Shaping a minibinder against a nucleotidyl transferase domain

The target is a polymerase nucleotidyl transferase domain-containing protein from Eubacteriales.

Target sequence: MNKVEFINSLKNINGIVSVCRFGSYGTKEWIRDRSDIDLAVVVGPNVNFMDTINIEDEVNTLCIDFYKYDKIHLTFVHYSDFYNKFARIAVDSDEQYIVNDDLWFDFMHYVLKYARNNRNFEKTLKIDEQYSYFGGIIDESIL

The starting design is a helical minibinder of 76 residues: GLTPEEKREARREARILVFYVLKALAAENGIPDVDPLIREVSIRVNQIVAEDLPPERVSRISREHFAPFLAAKAAQ

The site on the target combines a helical stretch that includes F49, M50, I53 and E56, strand residues such as H73, F76 and H78, and the region around D81 and N84. The binder meets it mainly with its first two helices. All structures and effects on binding described here come from computation, not from experiment. Each variant is compared with its parent, the best design up to that point.

One would expect the variant carrying R39F and R44I to bind more weakly than the parent. On the binder's second helix, R39 rests against target H78 and D81 and hydrogen-bonds to S80, while R44 lies against target F134 and bonds to its backbone. Neither replacement side chain can make such bonds. The variant has no reliable modelled position, and the loss cannot be assigned to either mutation.

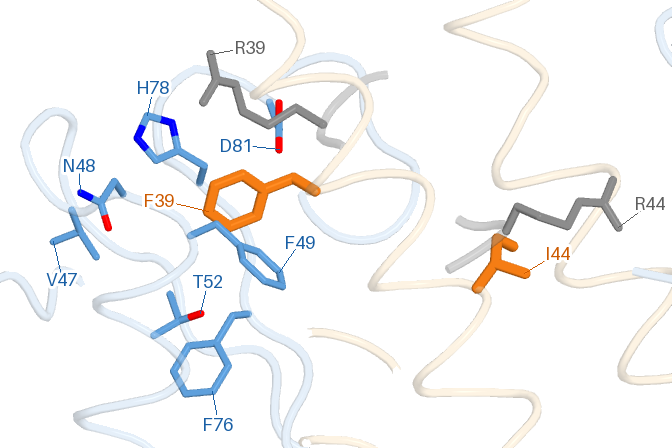
R39F and R44I near target F49, F76, H78 and D81, with old side chains in gray, new ones in orange and target residues in blue. Here and below, any dashes link polar atoms that lie close in one sampled model; some don't hold up in repeat predictions, and the text doesn't count them.

The interaction made by the R39H variant is predicted to keep about the strength of the parent. Histidine gives up the arginine's contacts with target S80 and D81, but still touches H78 and now hydrogen-bonds to it. Elsewhere, binder D35 loses a bond to the target F49 backbone, and binder K7 no longer sits close to the like-charged target K71. These changes may cancel, and the parent is retained.

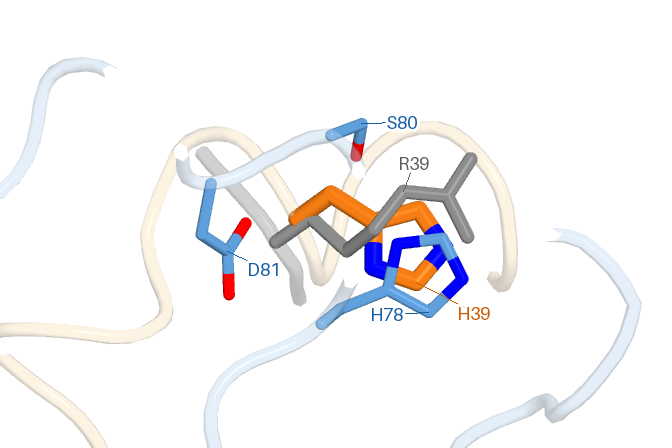
R39H beside target H78, S80 and D81.

The computed verdict on F19G with I48V is greatly reduced binding. F19, on the binder's first helix, covers the hydrophobic target residues F49 and M50, whereas I48, on the second, has no consistent contact with the target. Glycine removes the ring and tends to destabilize helices, making it the likelier cause, although I48V may contribute. No dependable arrangement of the complex emerges.

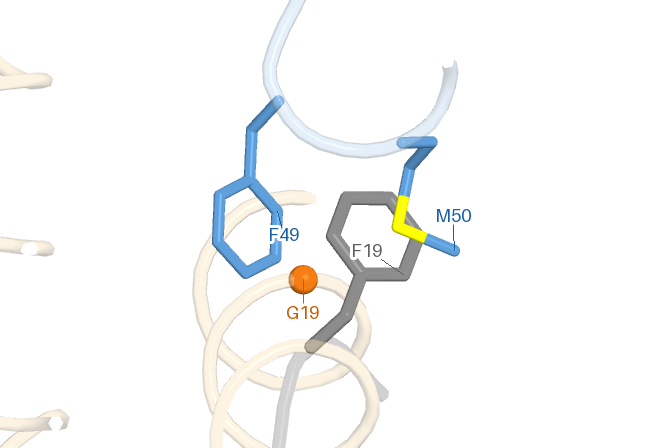
F19G beside target F49 and M50.

Predicted affinity after S42N stands below that of the parent. The serine, on the binder's second helix, hydrogen-bonds to target N84. Asparagine bonds to the backbone of target F76 instead, and binder I43 gains contacts with target K85 and F86. The added contacts do not explain the decline, though the small serine may simply fit this polar spot better.

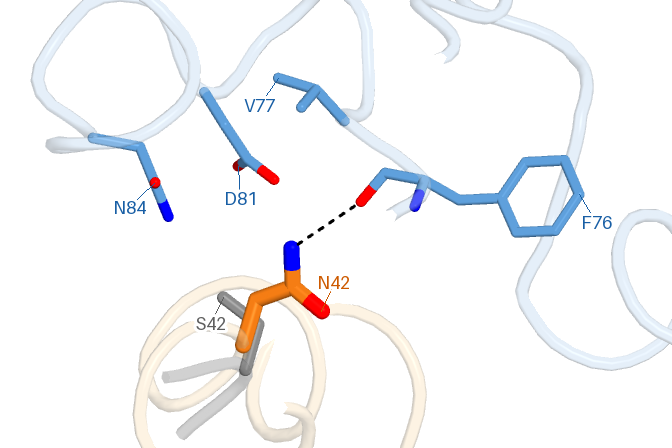
S42N among target F76, V77, D81 and N84.

The modelled grip of the R12Y variant on the target loosens sharply. R12, on the first helix, lies along target I53 and E56 and hydrogen-bonds to the I53 backbone. A rigid, uncharged ring probably cannot match the reach of arginine or its attraction to this acidic neighborhood. The variant cannot be placed on the target with confidence.

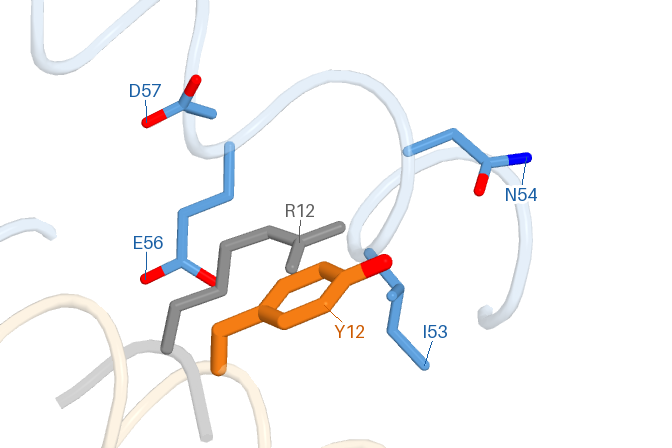
R12Y near target I53, N54, E56 and D57.

Here R15I and I16G are examined together, and predicted binding is greatly diminished by them. Binder R15 uses both parts of its side chain, leaning on target F49, I53 and F76 while its charged tip forms a hydrogen bond with T52 and a salt bridge with E56. Binder I16 also touches I53. Isoleucine cannot supply the polar interactions and glycine offers no side chain, so either could be responsible. The variant's position is uncertain.

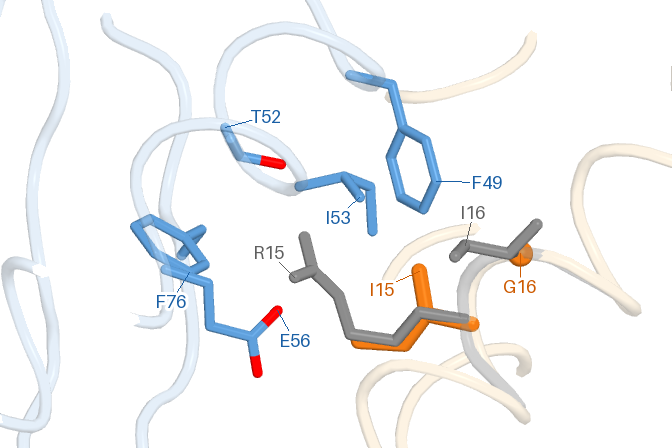
R15I and I16G, overlaid on the parent's pose, with target F49, T52, I53, E56 and F76.

One would expect the variant combining F19L and E40D to bind far more weakly than the parent. Leucine keeps binder position 19 hydrophobic but lacks the broad ring that covers target F49 and M50. Binder E40 has no lasting target contact, yet aspartate is less favorable in a helix and could also do harm. With no trustworthy model of the complex, both explanations remain open.

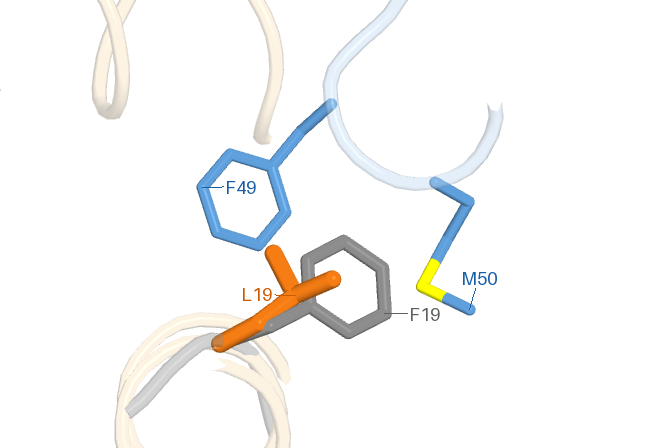
F19L, overlaid on the parent's pose, with target F49 and M50.

The interaction made by the variant with R8S and R15V is predicted to lose much of the parent's strength. R8, on the first helix, touches target N60 and holds D70 through a salt bridge and a bond to its backbone. Serine and valine are short and uncharged, so the links to target D70 and E56 are presumably both lost, although no clear binding geometry is available to show this. Again R15 changes with a partner, leaving its own share unknown.

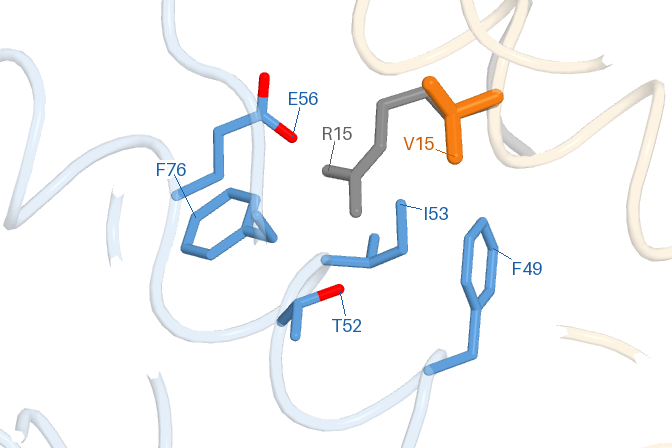
R15V, overlaid on the parent's pose, with target F49, T52, I53, E56 and F76.

The computed verdict on R39H with Q47E is improved binding. Binder H39 touches target H78, hydrogen-bonds to D81 and bonds through its backbone to Y83. Farther along the second helix, Q47 only grazes target G135, but E47 forms a salt bridge with target K85. Binder S42 also gains a bond to target D81, and binder N46 reaches target T75. Since R39H alone makes little predicted difference, Q47E probably drives the gain, perhaps in cooperation with the histidine. This variant becomes the parent.

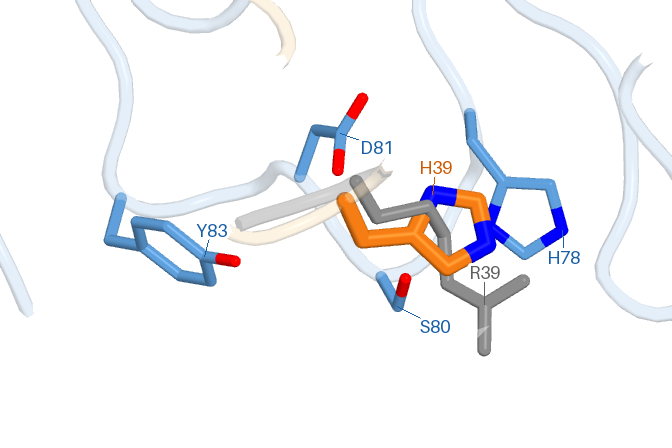
R39H beside target H78, S80, D81 and Y83.

Predicted affinity after I43K stands far below that of the parent. The isoleucine, one helical turn from binder E47, rests on target N84 and K85. Lysine would bring a positive charge up to K85, so repulsion is a reasonable inference, although the variant's placement is too uncertain to confirm it.

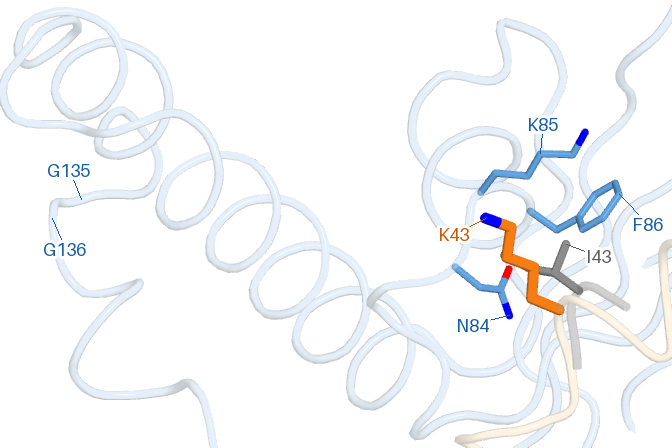
I43K near target N84, K85 and F86.

The modelled grip of the I43E variant on the target tightens greatly. Glutamate keeps the contacts with target N84 and K85, adds F86 and hydrogen-bonds to the K85 backbone. Binder E47 now lies against K85 as well, and binder N46 bonds to the target F76 backbone. The contrast with lysine suggests that negative charge suits this spot, while the carboxylate accepts a hydrogen bond that isoleucine cannot. I43E joins R39H and Q47E in the new parent.

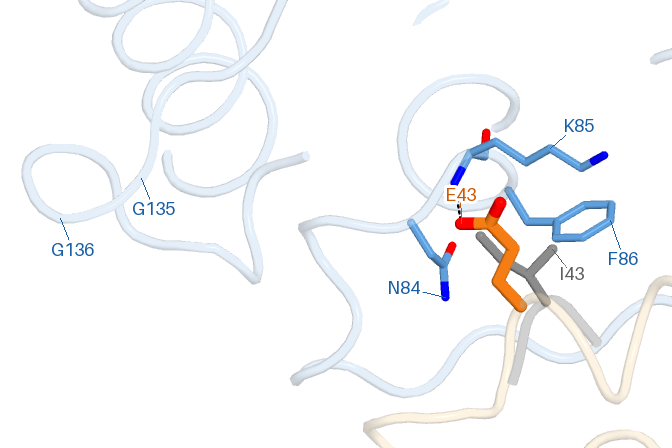
I43E near target N84, K85 and F86.

Here F19H and P36A are examined together, and predicted binding is diminished by them. Binder H19 still touches target F49 but loses M50, as might happen with a smaller, more polar ring. Position 36, on the second helix, has no regular target contact as either proline or alanine. A new contact between binder E51 and target I138 evidently does not compensate.

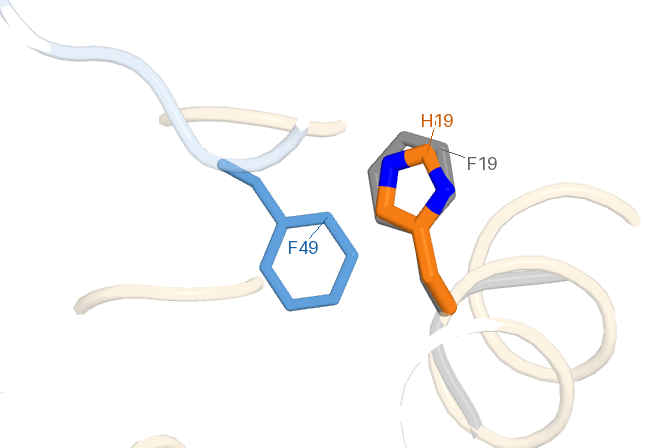
F19H beside target F49, with the parent binder overlaid on the new pose.

One would expect the variant pairing F19H with E51Q to bind more weakly than the parent. This time histidine touches both target F49 and M50, and binder position 51 makes no persistent contact before or after. Binder R15 gains packing against target T52, while binder H39 loses its bond to target D81. Position 19 is never changed alone, but all four variants that replace it decline, suggesting a preference for a large, nonpolar ring.

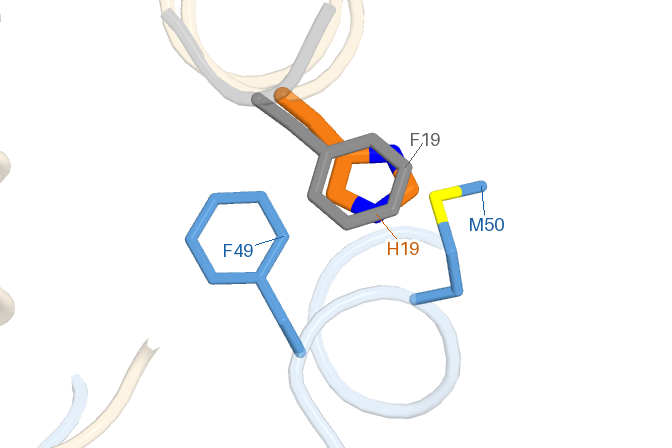
F19H beside target F49 and M50.

The interaction made by the A26G variant is predicted to lose strength against the parent. Neither residue at this first-helix position engages the target, yet binder H39 loses its packing on target H78 and its bond to D81. The effect appears indirect: glycine may loosen the helical framework that positions the contact residues.

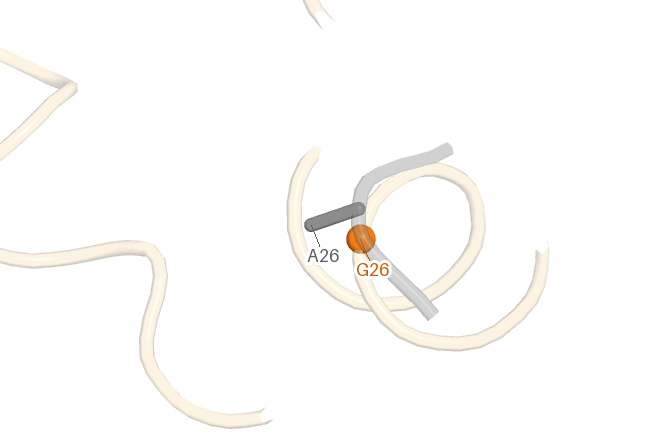
A26G, with no target residue close enough to be drawn.

The computed verdict on A50K is greatly reduced binding. The alanine, on the binder's second helix, only brushes target H73. Lysine presses against H73, but binder E43 loses its contact with target F86. The longer side chain may crowd this end of the interface and disturb the fit nearby.

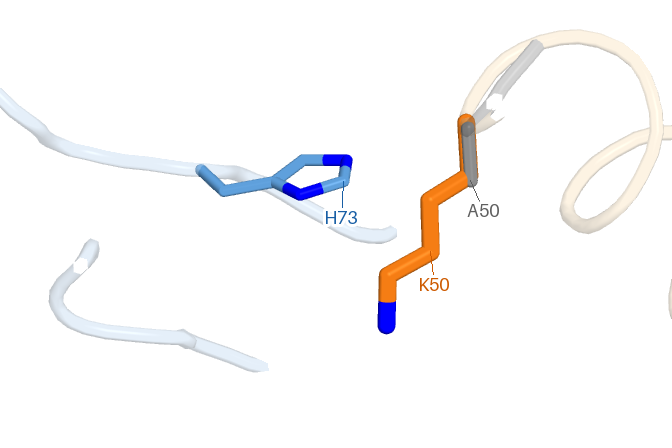
A50K beside target H73, with the parent binder overlaid on the new pose.

Predicted affinity after E43Y stands far below that of the parent. Tyrosine touches target K85 and F86 but gives up the glutamate's contact with N84 and its bond to the K85 backbone. Binder E47 also loses its packing and salt bridge with K85. The bulky, neutral ring seems to upset the way both glutamates hold this lysine.

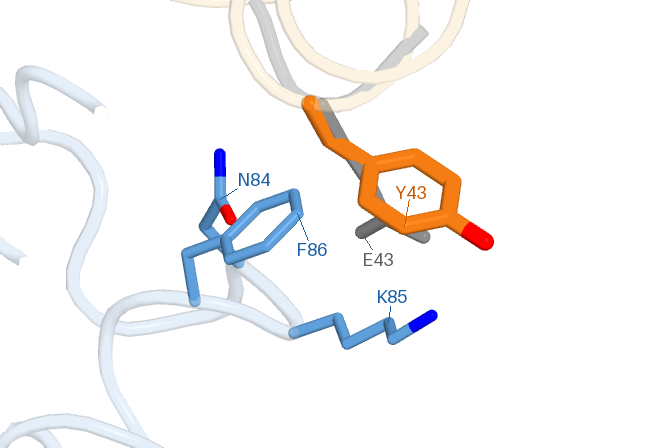
E43Y near target N84, K85 and F86.

The modelled grip of the A50I variant on the target loosens sharply. Isoleucine makes fuller contact with target H73 than alanine does, but the binder shifts on the target. Since a charged and a hydrophobic replacement both fare badly, size is the likely problem at binder position 50.

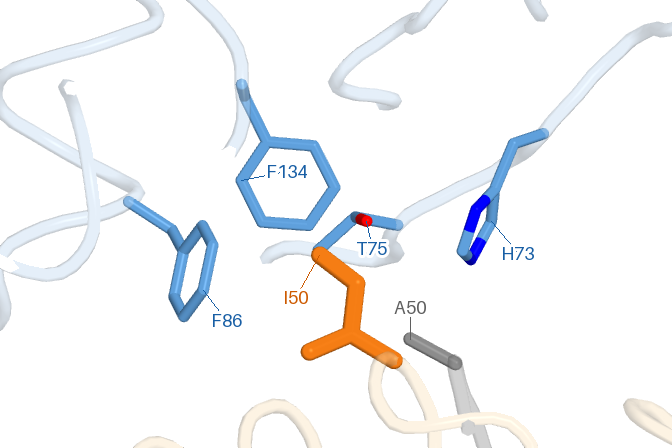
A50I among target H73, T75, F86 and F134.

The best design overall carries R39H, I43E and Q47E. Its interface is modelled with confidence, and it is predicted to bind far better than the starting design.

Final sequence: GLTPEEKREARREARILVFYVLKALAAENGIPDVDPLIHEVSERVNEIVAEDLPPERVSRISREHFAPFLAAKAAQ

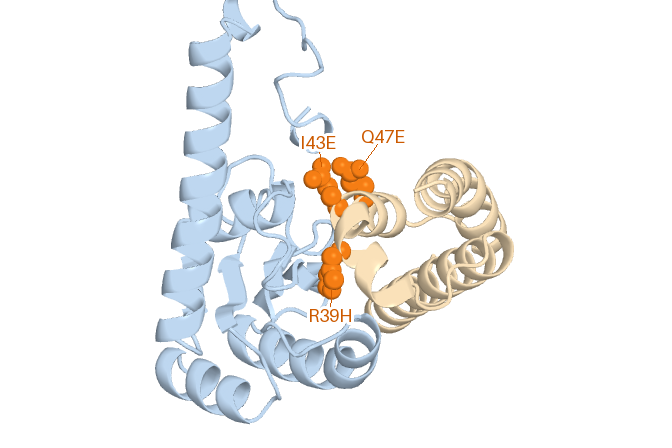
The final complex, with the target in pale blue, the binder in pale orange and side chains that differ from the start as orange spheres.

The predictions favor a binder that serves two different surfaces. On the first helix, they favor arginines at 8, 12 and 15, reaching target D70, I53 and E56, with I16 and F19 covering the hydrophobic patch of target F49, M50 and I53. Of these, only R12 is tested alone. On the second helix, they favor glutamates at 43 and 47 around target K85, a small serine at 42 bonding to target D81 and N84, and a polar residue at 39 beside target H78, where histidine and arginine perform similarly.

The same predictions argue against lysine or tyrosine at 43, bulky side chains at 50, a smaller or more polar residue at 19, and glycine in the first helix, even away from the interface. Added contact alone is a poor guide: the favored changes complement the target's charge and hydrogen-bonding groups without crowding the interactions already in place.